Interviewer: Which surface of the target does the binder cover?

Designer: A stretch of strands and loops, plus a little helix, on a TfoX N-terminal domain-containing protein from Acetobacteraceae. It mixes exposed aromatic and aliphatic side chains with several positive charges. The structures and binding changes discussed here are all computed predictions, not observations.

Interviewer: The target sequence is: MRQPDRLADLVVELLDPLGPVSARRMFGGVGLFHRGLMFGLIVRDELFLKAGAANLAAFEAAGEAAFSYETRTGTHTLRSYWRCPPDLLDDGETFRDWARKAIEAATEASRAKPKAPRRRATGP

The starting binder, a nanobody, is: QVQLVESGGGLVQPRGSLRLSCAASGFTSPPFMMSWYRQAPGKEREMVSTILISNDETNYSDSVKGRFTISRDNAKNTVYLHMNSLKPEDTAVYYCNAIAGYIEPWGQGTQVTVSS

Predicted starting complex, target first:
Amino acid sequence: MRQPDRLADLVVELLDPLGPVSARRMFGGVGLFHRGLMFGLIVRDELFLKAGAANLAAFEAAGEAAFSYETRTGTHTLRSYWRCPPDLLDDGETFRDWARKAIEAATEASRAKPKAPRRRATGP
Amino acid sequence: QVQLVESGGGLVQPRGSLRLSCAASGFTSPPFMMSWYRQAPGKEREMVSTILISNDETNYSDSVKGRFTISRDNAKNTVYLHMNSLKPEDTAVYYCNAIAGYIEPWGQGTQVTVSS
């Protein structure tokens, strides 16, 4: 399947019970957002979900791999996004559980404390 | 440790311009993507613009296309958001985000206020 919009539409439909999910065309694929935060991406008809400490092991146990992409300096791996097992799309309840954990990982990342700021306004 | 620091926010009149900066430090390799998001009071955070670090490919939300430009300085880990033709609807805290390796850091945000 070479149409990421069709996969994006399916994913949005399957995830409707979790609240609004939106899809935006980006970087030659699709970014998936829940409450404004990206939790998934679709590239070349493959779905990748955000992985954090709580859900990474499930991807590894399923034998999936992190998202890889090519640059001028070679192949790079984005370990914060892992391939969703394709068979999950046939099992909506299980898929929603994996997506919920990806959404939680994105939320956790957005709330992570920045390093203590050194730029307190003590004067110019 | 990885850090994103936004600057350049402020109060501006409608149709005015601002340039936001996001200085990135502590990365051992370049990010995959850097982004600007914004969050207005009572609203959900939303993506404004993205840039792929490998090839400078950019993307914009429909609400800012033609008015905002994302760019970066390849000599430093700094991403800019050039905002033109500002409207009161652009009032929000603007956040820098990066997706890199196994982390997705966020900055603390910079306030942009466009007077009505």

Numbering is sequential along each chain, with no antibody scheme. Each trial mutates the best binder so far, which we call the reference.

The first combines I99L and A100S in CDR3. Ile99 rests against target Leu78 and Tyr81, while Ala100 only grazes Leu78. Which way does binding move?

Designer: Upward: predicted binding improves, and this becomes the reference. Leu99 and Ser100 keep much the same partners. Over in CDR1, Ser29 gains contact with target His76, and Pro30 meets target Thr71 and forms a backbone hydrogen bond to Tyr69, while Phe32 leaves target Leu78. The loops may settle differently, but neither mutation can be credited alone.

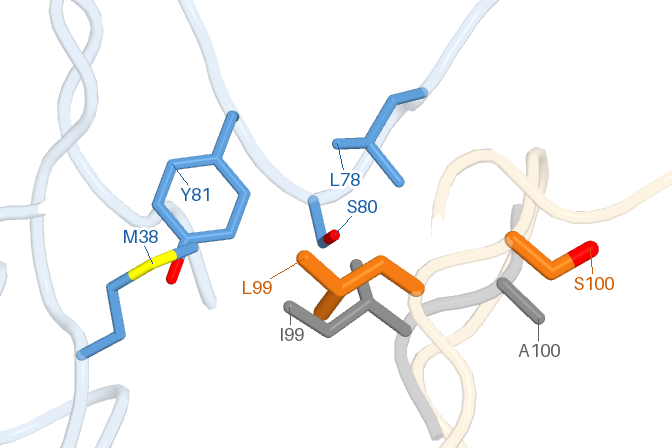
I99L and A100S near target Met38, Leu78, Ser80 and Tyr81, with old side chains gray, new ones orange and target residues blue. Dashes in these pictures mark polar contacts in a single prediction; the text follows the consensus of the predictions, so the two can differ.

Interviewer: Met33 in CDR1 lies against target Met26, Phe27 and Met38. Should I worry that M33F might wreck binding?

Designer: No, it is predicted to enhance it, so we carry it forward. The binder's new Phe33 touches the same residues, and a rigid ring probably fills this greasy patch better than flexible methionine. Neighbouring contacts rearrange: Thr50 and Asn59 now reach target Phe27, and Leu99 reaches target Met38, though a few others lapse.

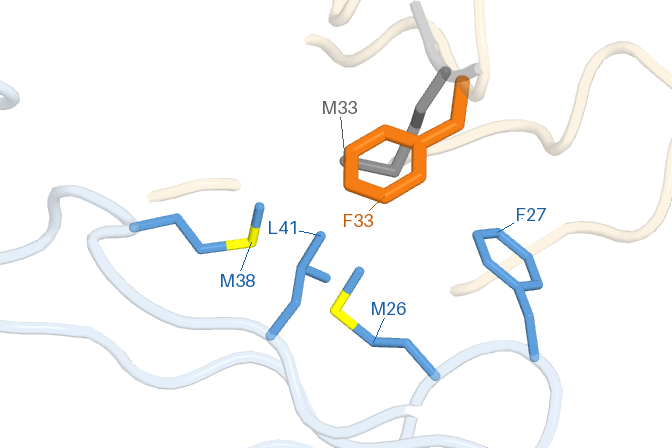
M33F beside target Met26, Phe27, Met38 and Leu41.

Interviewer: Leu52 in CDR2 also leans on target Phe27. With L52N, would binding suffer?

Designer: Yes, in the model it would. Asn52 still reaches the ring and has roughly leucine's shape, but a polar amide is probably a poorer partner for that nonpolar surface.

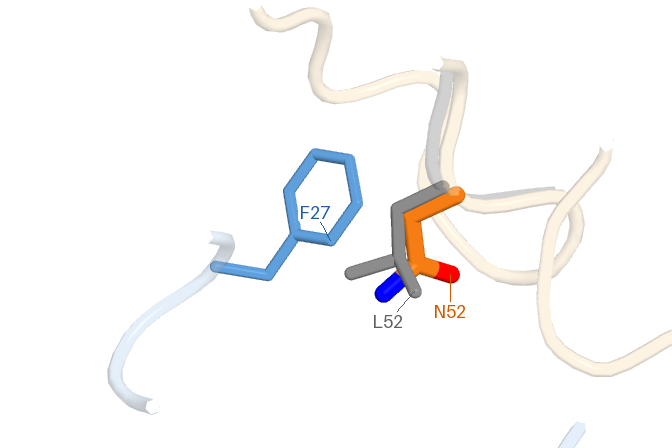
L52N next to target Phe27.

Interviewer: Glu57, in the same loop, touches target Phe27 too. How does E57W alter recognition?

Designer: Predicted recognition worsens sharply. Trp57 stays against Phe27, so the contacts don't explain the drop. Pairing aromatic rings is often favourable, but this one may be too bulky for the space.

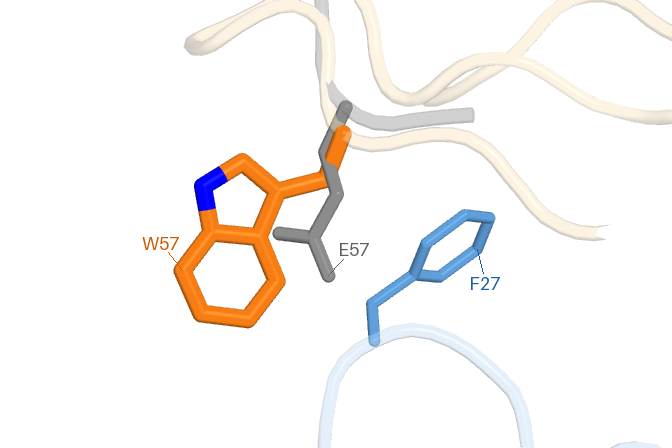
E57W alongside target Phe27.

Interviewer: Ser29 in CDR1 sits against target His76. Does S29N gain or lose affinity?

Designer: Neither; computed affinity is about conserved. Asn29 adds a hydrogen bond to His76, while the backbone bond between binder Phe32 and target Tyr69 disappears. The two may offset each other. We keep serine.

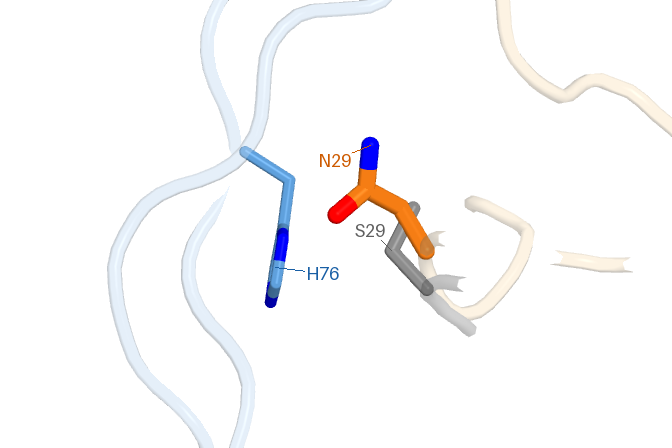
S29N with target His76.

Interviewer: Back to Glu57 and its contact with target Phe27. Is the target held less tightly after E57Y?

Designer: Yes, less tightly by the prediction, though the loss is smaller than with tryptophan. Tyr57 touches Phe27, but binder Thr50 and Asn59 lose it, even as Phe32 gains it and Thr50 moves to target Met26. Both results fit the idea that large rings crowd this corner.

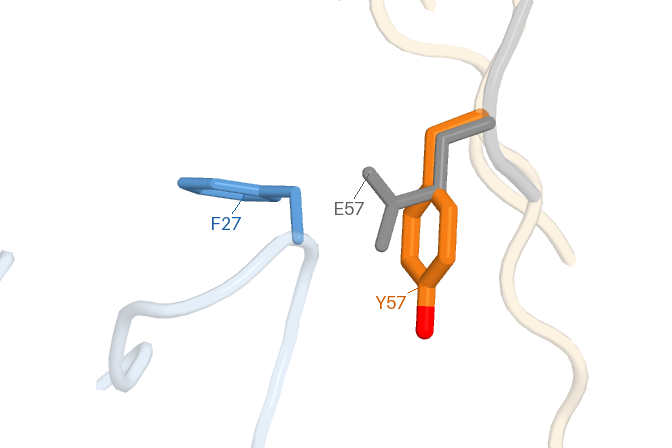
E57Y facing target Phe27.

Interviewer: Now S29L with L52I, where the old residues touch target His76 and Phe27 respectively. What is the direction of any change?

Designer: Steeply downward in predicted binding. Leu29 hardly reaches His76. Ile52 stays on Phe27, but binder Thr50 and Asn59 come off that ring, and framework Arg45 loses target Leu37. This trial alone cannot apportion the blame.

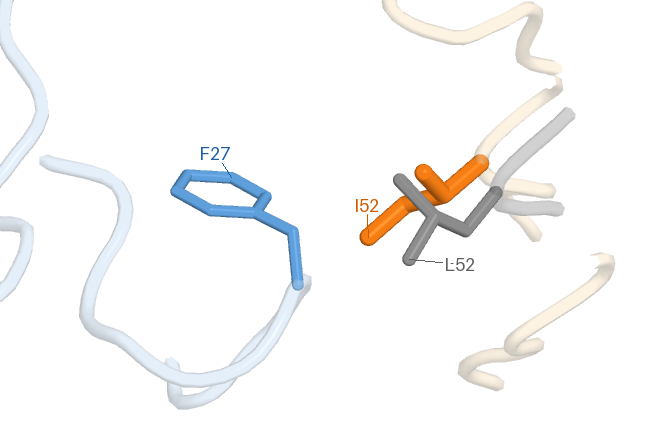
The L52I half of the pair, with target Phe27.

Interviewer: Leu99 contacts target Met38, Leu78 and Tyr81. L99I restores the starting residue. Is that cause for concern?

Designer: No, it seems to leave modelled binding alone, and the reference stands. Ile99 keeps Leu78 and Tyr81 but misses Met38, and the CDR1 contacts gained in the first trial vanish. Those look dispensable, then. The earlier gain may owe something to Ser100, although that mutation is never tried by itself.

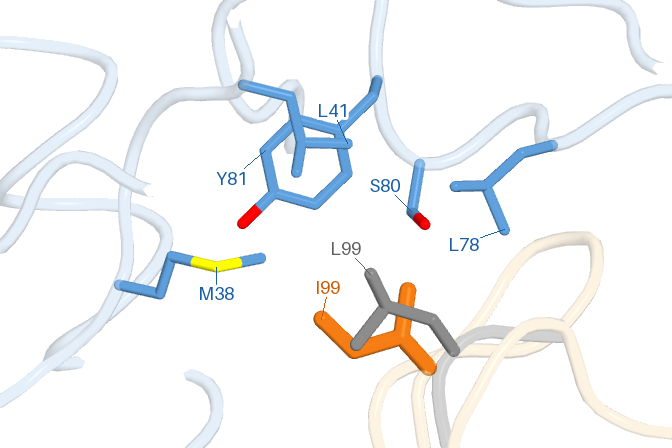
L99I among target Met38, Leu41, Leu78, Ser80 and Tyr81.

Interviewer: Gly101 in CDR3 makes a backbone-to-backbone hydrogen bond with target Arg79. Would G101S hurt?

Designer: No, binding is expected to hold about steady. Ser101 preserves that bond and adds one to the backbone of target Thr77, while the same Ser29 and Pro30 contacts drop away. There appears to be room for a small side chain, but no net benefit, so glycine stays.

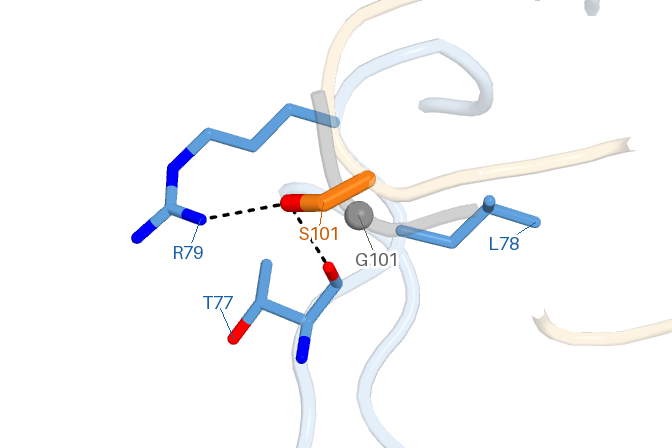
G101S near target Thr77, Leu78 and Arg79.

Interviewer: Take L52R with N59S in CDR2. Both old residues touch target Phe27, and Asn59 also hydrogen-bonds to target Arg24 and the backbone of Arg25. What happens to recognition?

Designer: It is predicted to become far worse. Arg52 still meets Phe27, but Ser59 only brushes its neighbours and makes neither hydrogen bond. Binder Leu99 also loses target Met38. Serine is probably too short, and arginine puts a charge against a nonpolar ring; either or both could be responsible.

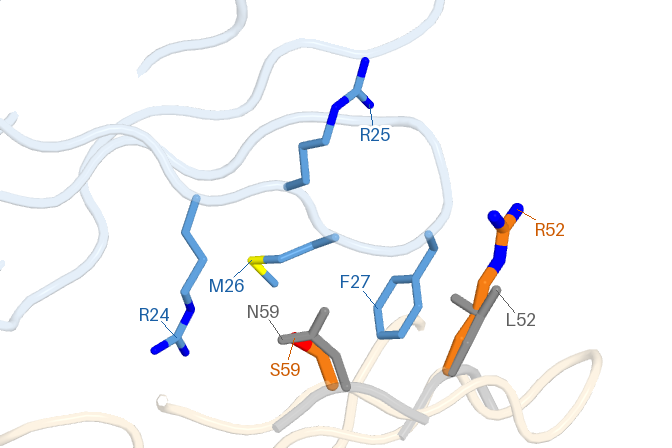
N59S and L52R by target Arg24, Arg25, Met26 and Phe27.

Interviewer: P30Y comes with T50L. Pro30 in CDR1 touches target Thr71 and His76 and bonds through its backbone to Tyr69, while Thr50 in CDR2 touches target Phe27. Is affinity gained or lost?

Designer: Computed affinity is lost. Tyr30 retains the bond and Thr71 but gives up His76. Leu50 reaches target Met26 as well as Phe27, while framework Met47 loses Met26. Removing proline may loosen the loop, or leucine may crowd its neighbours; the two effects aren't separated.

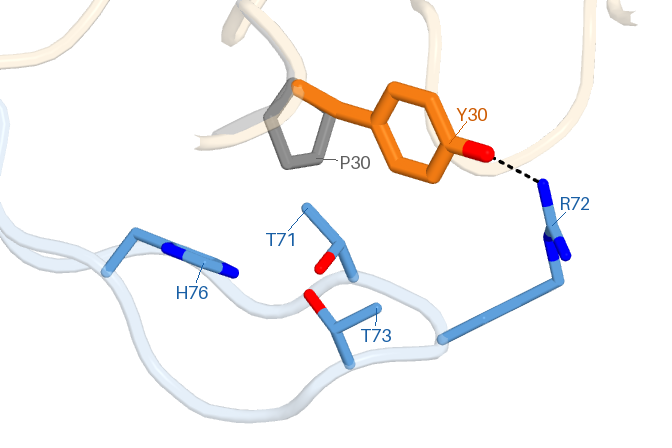
P30Y near target Thr71, Arg72, Thr73 and His76.

Interviewer: What about L52I alone, replacing the leucine on target Phe27? Is the grip any weaker?

Designer: Yes, much weaker in the model. Ile52 touches the ring, but again Thr50 and Asn59 lose it, and Arg45 loses target Leu37. So this mutation is enough to account for the drop seen when it accompanied S29L. Isoleucine is as greasy as leucine but branches closer to the backbone, which suggests that shape matters here even more than polarity.

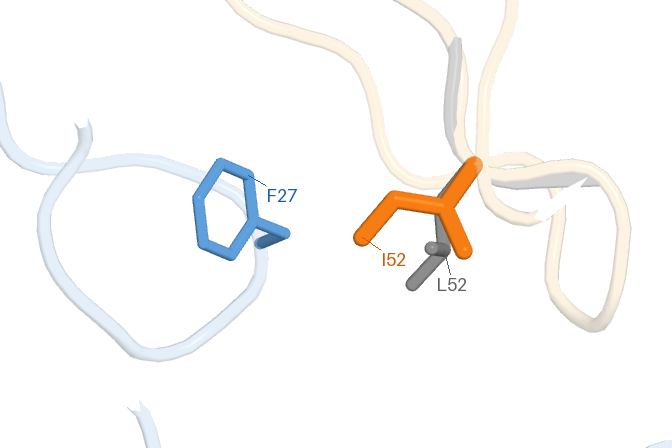
L52I against target Phe27.

Interviewer: Phe32 in CDR1 nestles against target Phe67 and Tyr69, with a backbone hydrogen bond to the latter. Which way does F32L send binding?

Designer: There is no clear predicted change, so phenylalanine stays. Leu32 keeps both contacts and the bond. This spot apparently accepts a sizeable hydrophobic side chain without needing a ring.

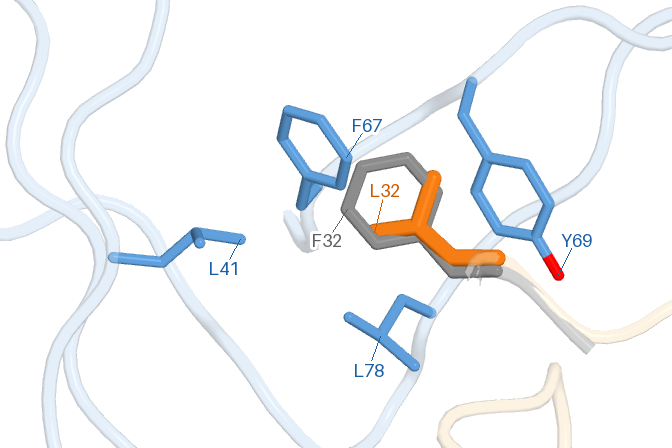
F32L amid target Leu41, Phe67, Tyr69 and Leu78.

Interviewer: L52V is paired with E104Q. Leu52 rests on target Phe27, and Glu104 in CDR3 forms a salt bridge with target Lys50. Should I fear for binding?

Designer: Yes, it is predicted to worsen greatly. Neutral Gln104 finds no stable partner. Val52 remains on Phe27, but Thr50 loses that ring and Asn59 loses its bond to target Arg24, despite a few new contacts nearby. Valine branches like isoleucine, so both its shape and the missing salt bridge are plausible causes.

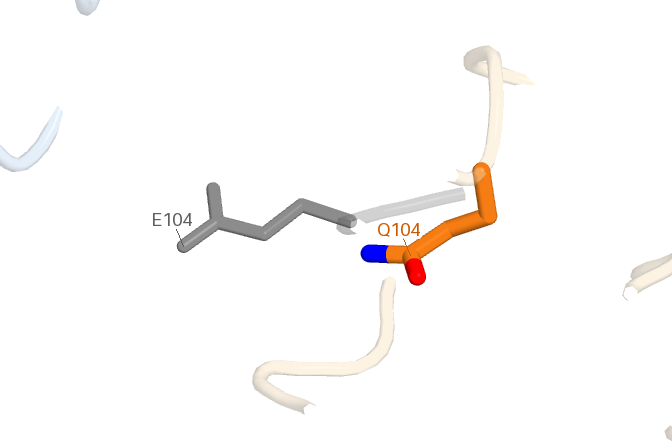
E104Q, with the old binder laid onto the new pose and no target residue close enough to draw.

Interviewer: Tyr102 in CDR3 lies against target Arg79. Would binding suffer with Y102W?

Designer: No, it should stay about level in the prediction. Trp102 lies against Arg79 too, and binder Asn59 picks up target Met26. Either ring can presumably offer arginine a flat surface, so we keep tyrosine.

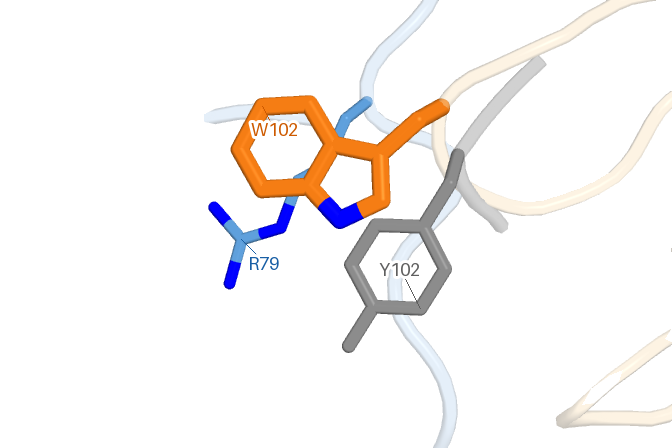
Y102W beside target Arg79.

Interviewer: E104D shortens the side chain that forms the salt bridge with target Lys50. How does that affect recognition?

Designer: Modelled recognition improves, and this becomes the reference. Asp104 keeps the salt bridge and adds a hydrogen bond to target Ser80. The shorter arm probably positions its carboxylate to serve both partners, with less flexibility to give up on binding.

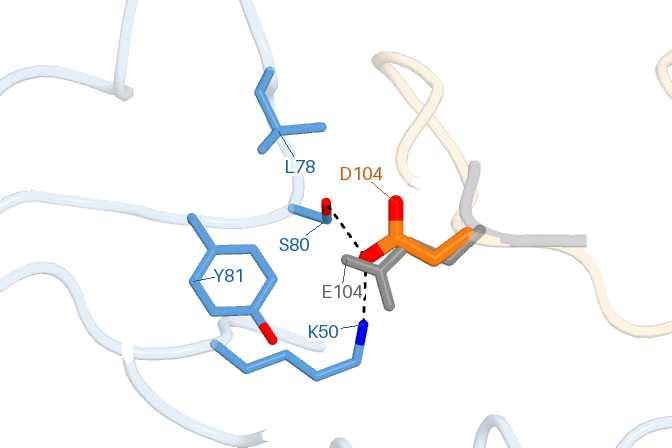
E104D with target Lys50, Leu78, Ser80 and Tyr81.

Interviewer: Consider I51L with D104G. Ile51 in CDR2 just skims target Phe27, and Asp104 holds target Lys50 and Ser80. Does affinity rise or fall?

Designer: Predicted affinity falls a long way, and the binder adopts a different pose. Neither Leu51 nor Gly104 keeps a consistent contact with the target. Losing the salt bridge and hydrogen bond is a likely contributor, but I51L may also disturb CDR2.

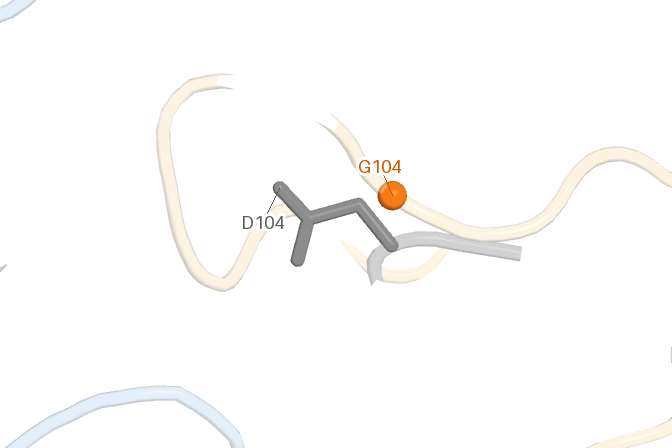
D104G, with the old binder overlaid on the new pose and no target residue near enough to show.

Interviewer: Which design comes out best overall?

Designer: The one carrying M33F, I99L, A100S and E104D. It is predicted to bind far better than the starting nanobody, and its interface is modelled with confidence.

Its sequence is: QVQLVESGGGLVQPRGSLRLSCAASGFTSPPFFMSWYRQAPGKEREMVSTILISNDETNYSDSVKGRFTISRDNAKNTVYLHMNSLKPEDTAVYYCNALSGYIDPWGQGTQVTVSS

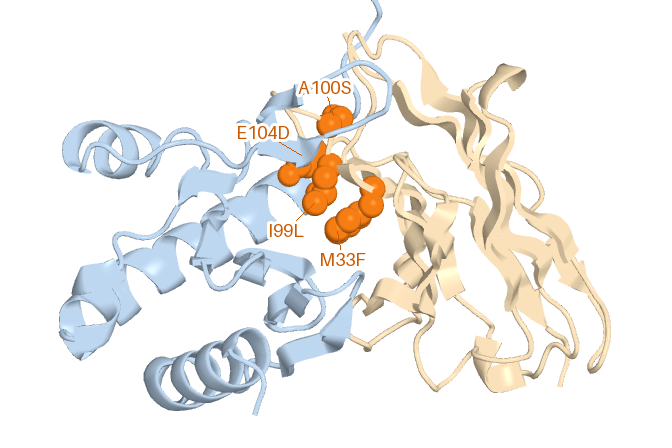
The final complex, with the target pale blue, the binder pale orange and side chains that differ from the start as orange spheres.

Interviewer: So what does this target want from a binder?

Designer: The predictions favor close hydrophobic packing around target Met26, Phe27 and Met38, with phenylalanine at binder position 33 and leucine at 52. They also favor a negative charge at 104, preferably aspartate, which reaches both target Lys50 and Ser80. Asn59 is worth retaining for its bonds to target Arg24 and Arg25, though it is never changed alone.

Other positions look more forgiving: leucine or isoleucine at 99 against target Leu78 and Tyr81, phenylalanine or leucine at 32, serine or asparagine at 29, glycine or serine at 101, and tyrosine or tryptophan at 102. The framework contributes as well, with Glu44 pairing with target Arg35, and Met47 and Trp106 adding packing, but none of these is varied.

The predictions argue against polar residues at 52 or ones that branch near the backbone, against large rings at 57, and, less directly, against removing the charge at 104. Around target Phe27 especially, merely touching the ring is not enough, and a side chain seems to need the right shape to fit among its neighbours.